Engineer: The target is the FBD domain of the putative F-box/FBD/LRR-repeat protein At3g49040 from Arabidopsis thaliana.

Target sequence: ILESLTSAKRLSIHLSPLEWWNLLTFMLEASPKLQILKLTDLNMSSTKGNQIGQKWIQPKCVPECLLFHLETFVWTGYEWQRRDEKEVARYILRNTTSLKKATFST

Starting nanobody: ELQLVESGGGLVQAGGSLTVSCAASGRTSDISVMGWSRQAPGKERELVAGIVESGETYYADSVKGRFTISRDNAKNTLYLQMNSLKPEDTAMYYCAAIQVDFGDDDFNYRRQYWGQGTQVTVSG

Structure prediction before any mutation:
Amino acid sequence: ILESLTSAKRLSIHLSPLEWWNLLTFMLEASPKLQILKLTDLNMSSTKGNQIGQKWIQPKCVPECLLFHLETFVWTGYEWQRRDEKEVARYILRNTTSLKKATFST
Amino acid sequence: ELQLVESGGGLVQAGGSLTVSCAASGRTSDISVMGWSRQAPGKERELVAGIVESGETYYADSVKGRFTISRDNAKNTLYLQMNSLKPEDTAMYYCAAIQVDFGDDDFNYRRQYWGQGTQVTVSG
């Protein structure tokens, strides 16, 4: 919370899958100067895409931080078979112009 | 391989206008973002305008209201119309493109291409 209030250049998100996608989109839109994004999935294997309002909905507009500022993207707990994670990763990779490093680990 | 060639740079007086162009050739499929970046002497390269696959346009705060990015998909050409130019707009202007293939999630499929740049000099 404090990092978002300081117009943070770094953001780390540790949340359950039910809250993850809504929070991610909101925080990207609220952090226009973000340079480092770290996502840590708690590996809640029950997230098979039951869409109780938690399915990834691509933002209508590309967040400013992605297009202009993001340099480092780290995803810990990434699993290739989860469609929503794949869609989010592709969206970030497709919509960044300043990205210098991307790391995905299980 | 995708190739980007800029043209249209030059010397212009403060308050003036200039349009730069970027011709894309070669493998032009799967381009997700095209944009213009600039680099002034001693400064880092900065993105000033971008246009995404859907056609939506984005601008750095420093150029909003003065610069307009556009794309002619039939000619694979990107444009930057620069109005109300200021001496601080003096820079080498580079065309950039992001290409990401669908399929595997290997980040090696994300490729970023740059042109050689076109110089814009604003005298004031």

Analyst: All structures and binding outcomes here are computed predictions, not laboratory measurements.

Engineer: What does the first trial, Y58G/Q112T, do?

Analyst: It is predicted to be neutral, so the start remains the baseline. In CDR2, Y58 hydrogen-bonds to the backbone of target V62 and covers target L67 and F68, which glycine only grazes. In CDR3, Q112T removes a hydrogen bond to the backbone of target T97. New hydrogen bonds, from binder E56 to target V62 and binder G103 to target K86, may compensate.

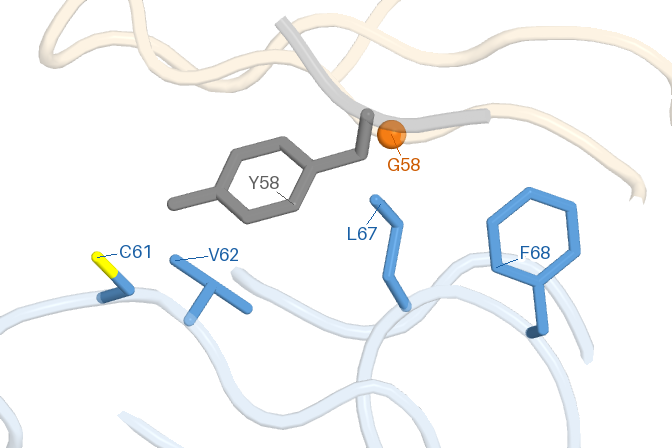
Y58G near target C61, V62, L67 and F68, with the old side chain gray, the new orange and target residues blue. Each close-up shows one of several predicted models, with close polar atoms joined by dashes; the discussion ignores those that don't recur across predictions.

Engineer: What about E53W in CDR2?

Analyst: Predicted affinity is far lower. E53 forms a salt bridge with target R94, which a bulky, uncharged tryptophan cannot replace, and the mutant cannot be placed reliably on the target.

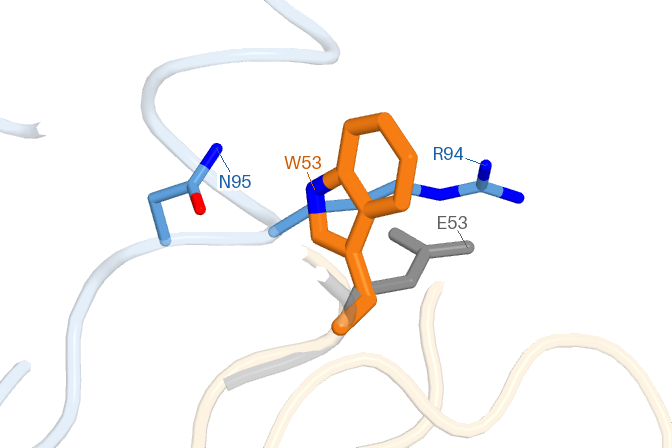
E53W near target R94 and N95, with the old binder overlaid on the new pose.

Engineer: And E56D/N108F?

Analyst: That is a predicted gain and becomes the baseline. In CDR3, N108 has no lasting contact, whereas phenylalanine lies against target K86, A89, R90 and L93. In CDR2, E56 only brushes target K60 and C61, and aspartate makes no stable contact. The ring covering nonpolar parts of a helix is the likelier cause, though this trial does not separate the mutations.

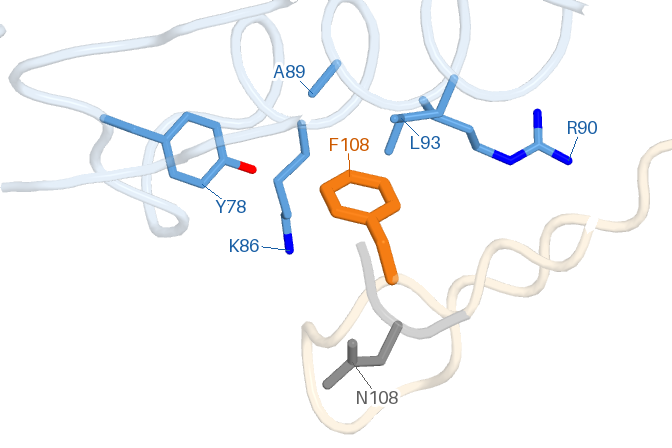
N108F near target Y78, K86, A89, R90 and L93, with the old binder overlaid on the new pose.

Engineer: What happens with F108T?

Analyst: The predicted effect is strongly negative, and the binding geometry becomes uncertain. Threonine is probably too small and polar to cover the helix around target L93 as the ring does. That is only a partial explanation, since the starting design keeps a defined pose with asparagine here.

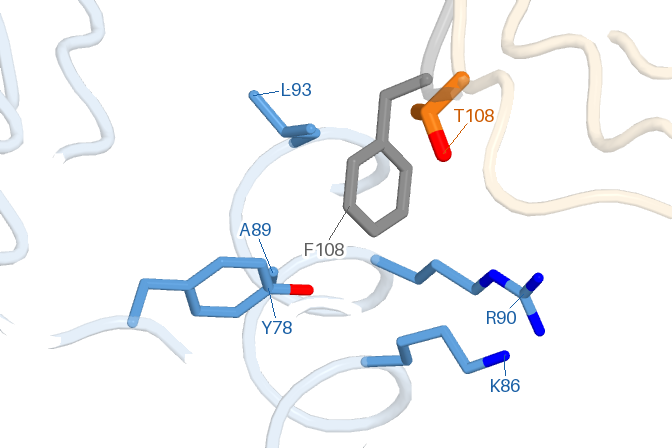
F108T near target Y78, K86, A89, R90 and L93.

Engineer: How does D106E in CDR3 fare?

Analyst: Predicted affinity is about the same, so D106 stays. Aspartate already rests against target W80, and the longer glutamate adds a hydrogen bond to it. Such a bond competes with water, which may be why it adds little.

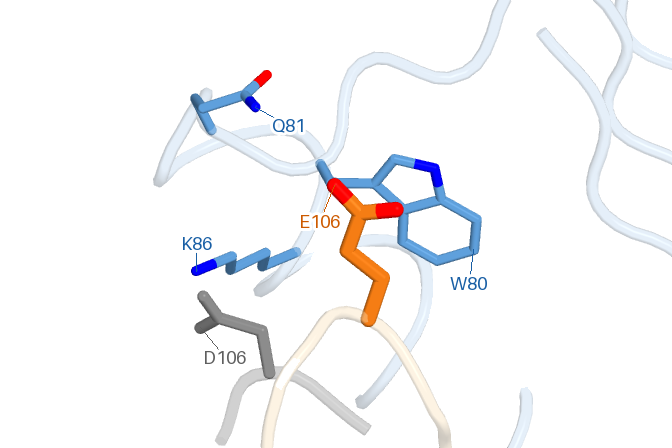
D106E near target W80, Q81 and K86.

Engineer: And V100D, in the same loop?

Analyst: It is predicted to be highly deleterious. Valine sits against target L93 and R94, while the aspartate variant has no dependable pose. Despite the nearby arginine, burying a charge beside leucine is probably costly.

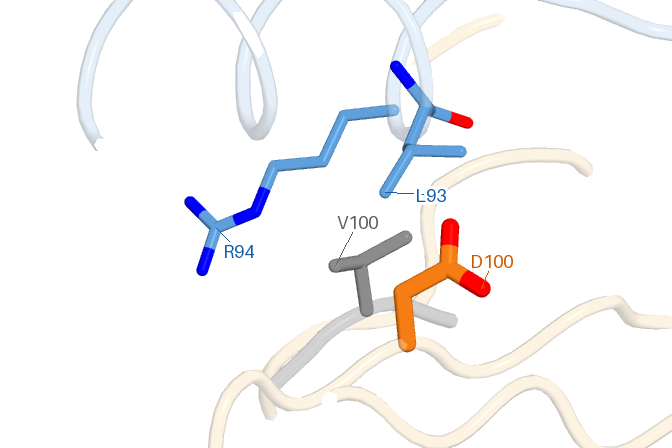
V100D near target L93 and R94.

Engineer: What comes of D30Q/Y59W?

Analyst: The pair is inferior by the score and is dropped. D30 in CDR1 only skims target R94, as Y59 in CDR2 does target F68, yet the mutant's placement is uncertain. Lost charge attraction or added bulk could matter, but these faint contacts do not explain the result.

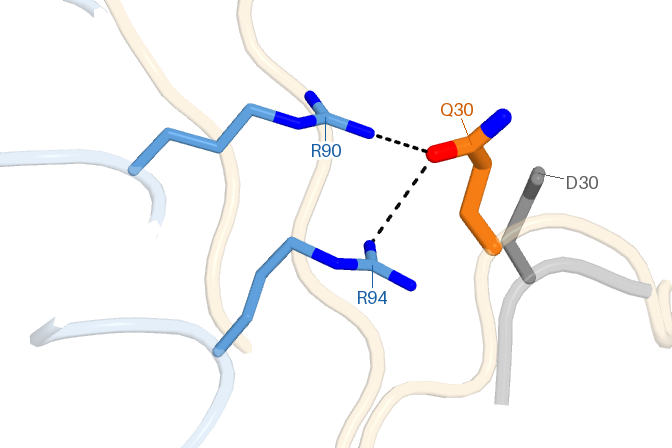
D30Q near target R90 and R94.

Engineer: What does V52S do in CDR2?

Analyst: It is predicted to be beneficial and joins the baseline. Both side chains touch target V62. With serine, binder D56 meets target C61 and hydrogen-bonds to the backbone of target V62, and binder Y58 reaches target P63, while binder V33 and L47 leave target L67. The smaller residue may let CDR2 settle closer to this target loop.

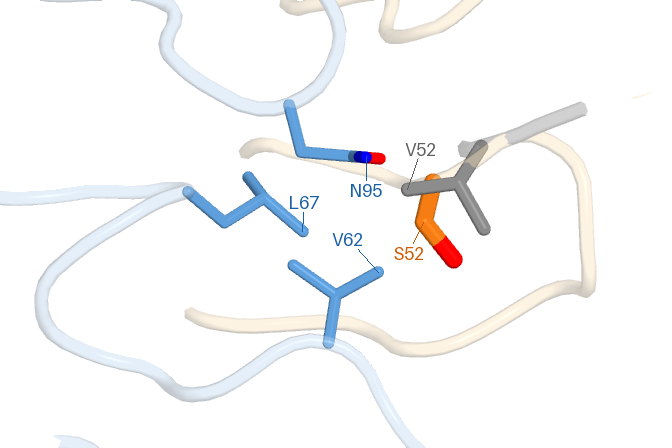
V52S near target V62, L67 and N95.

Engineer: How about D56F?

Analyst: That brings a large predicted loss, with no trustworthy pose. D56 now lies against target C61 and bonds to the backbone of target V62. Phenylalanine cannot make that hydrogen bond and may crowd the loop.

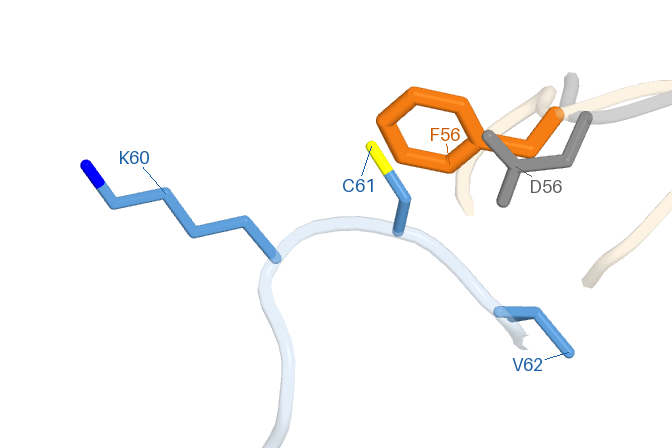
D56F near target K60, C61 and V62.

Engineer: And Y58K/Y59V?

Analyst: The predicted effect is neutral, leaving the baseline unchanged. Lysine gives up the tyrosine's hydrogen bonds to the backbone of target V62 and E64, but still runs alongside target E64, L67 and F68. Its long hydrocarbon stem may stand in for the ring. Binder position 59 hardly reaches target F68 with either residue.

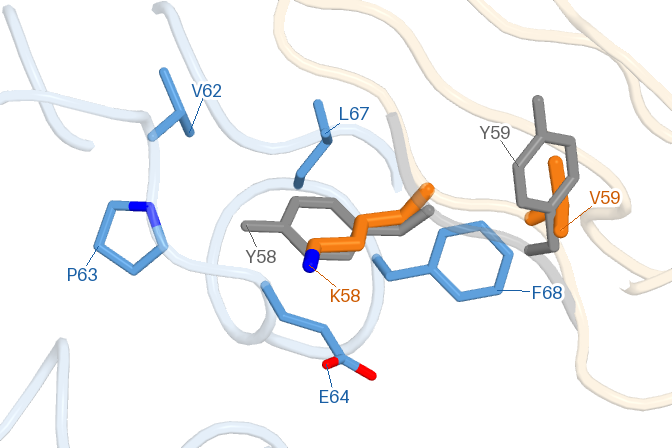
Y58K/Y59V near target V62, P63, E64, L67 and F68.

Engineer: What is the effect of F107P in CDR3?

Analyst: Predicted affinity is higher, making this the baseline. Neither residue has a persistent target contact, so direct contacts do not explain it. Nearby, binder F102 gains contact with target R90, while binder D106 loses a salt bridge to target K86. Proline restricts the backbone and may favor a useful loop shape.

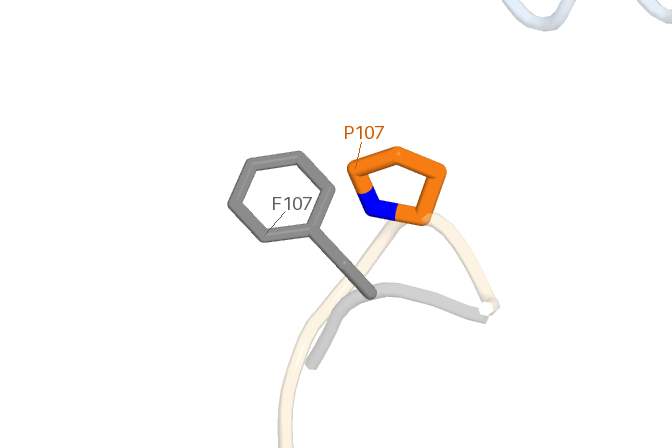
F107P, with no target residue close enough to be drawn.

Engineer: How does Y58H/Y59L compare?

Analyst: It is about level by the score and is not kept. Histidine hydrogen-bonds to target E64 and retains contact with target F68, but loses the tyrosine's contacts with target V62, P63 and L67. Binder L59 stays at the fringe of target F68. New hydrogen bonds from the CDR3 backbone to target R90 and R94 may offset the losses.

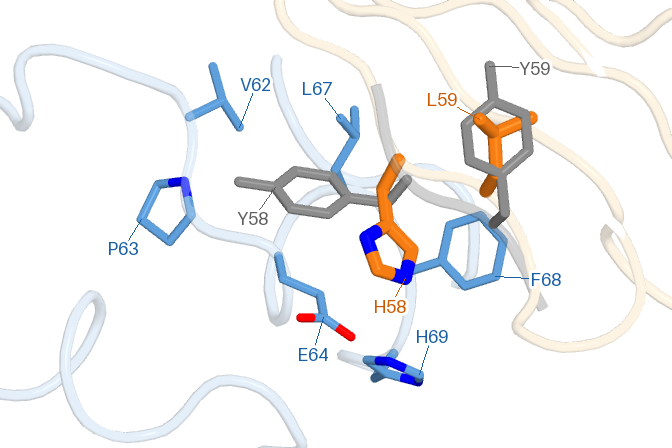
Y58H/Y59L near target V62, P63, E64, L67, F68 and H69.

Engineer: What about D106I/F108W?

Analyst: The predicted effect is negative, so neither mutation is carried forward. Where D106 only grazes target W80, isoleucine meets target Y78, W80 and F104. In the baseline, F108 rests on target L93, and tryptophan adds target Y78, K86 and A89. Broader contact does not account for a loss, though the added bulk may strain CDR3, and binder F102 does leave target K86. Neither mutation can be blamed alone.

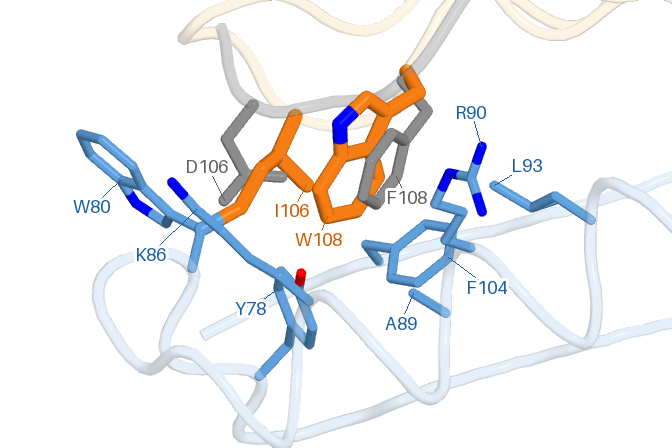
D106I/F108W near target Y78, W80, K86, A89, R90, L93 and F104.

Engineer: And V33Q in CDR1?

Analyst: It is far inferior by the score. Valine fits against target R94, N95 and T97, whereas glutamine leaves the complex poorly defined. A longer, polar side chain probably does not fit this space.

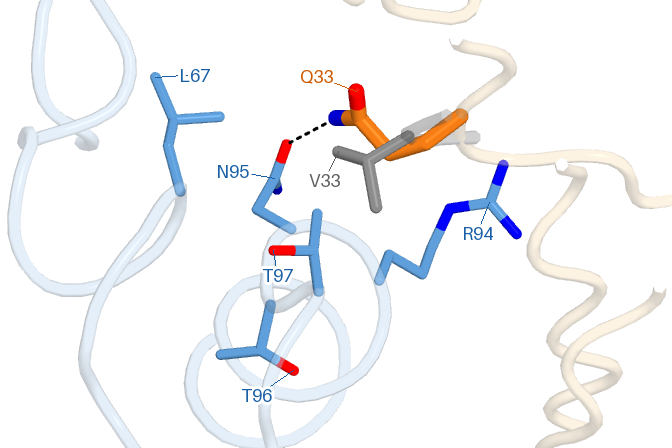
V33Q near target L67, R94, N95, T96 and T97.

Engineer: Which design ranks best overall?

Analyst: The one carrying V52S/E56D/F107P/N108F. Its predicted affinity is far higher than the start's, with moderate confidence in the modelled interface.

Final sequence: ELQLVESGGGLVQAGGSLTVSCAASGRTSDISVMGWSRQAPGKERELVAGISESGDTYYADSVKGRFTISRDNAKNTLYLQMNSLKPEDTAMYYCAAIQVDFGDDDPFYRRQYWGQGTQVTVSG

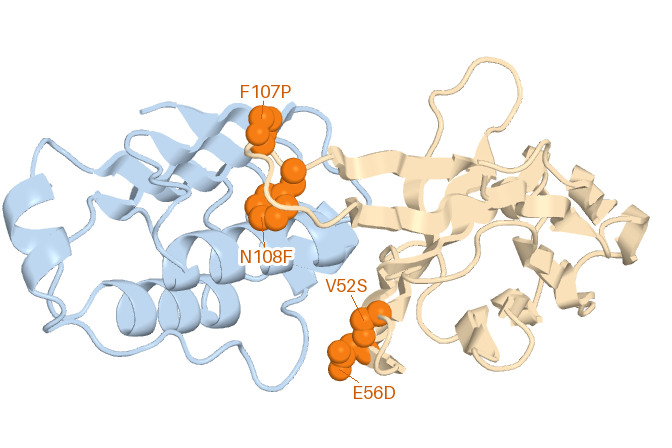
The final complex, with the target pale blue, the binder pale orange and side chains that differ from the start as orange spheres.

Engineer: What does this target want from a binder?

Analyst: Along the target helix from K86 to N95, the predictions favor compact nonpolar residues at binder positions 33 and 100, phenylalanine at 108, and an acid at 53 to pair with target R94. Binder F102 and R110 also engage this region, though neither is varied. At the target loop around V62, they favor a small serine at binder position 52 with a hydrogen-bonding aspartate at 56. Proline is preferred at binder position 107, perhaps for loop shape, while 58 tolerates very different residues in paired mutations despite its broad contacts.

In the binder, the predictions argue against aspartate at 100, glutamine at 33, threonine at 108 and large aromatics at 53 or 56. They also disfavor the pairs D30Q/Y59W and D106I/F108W, even though the latter reaches more of the target.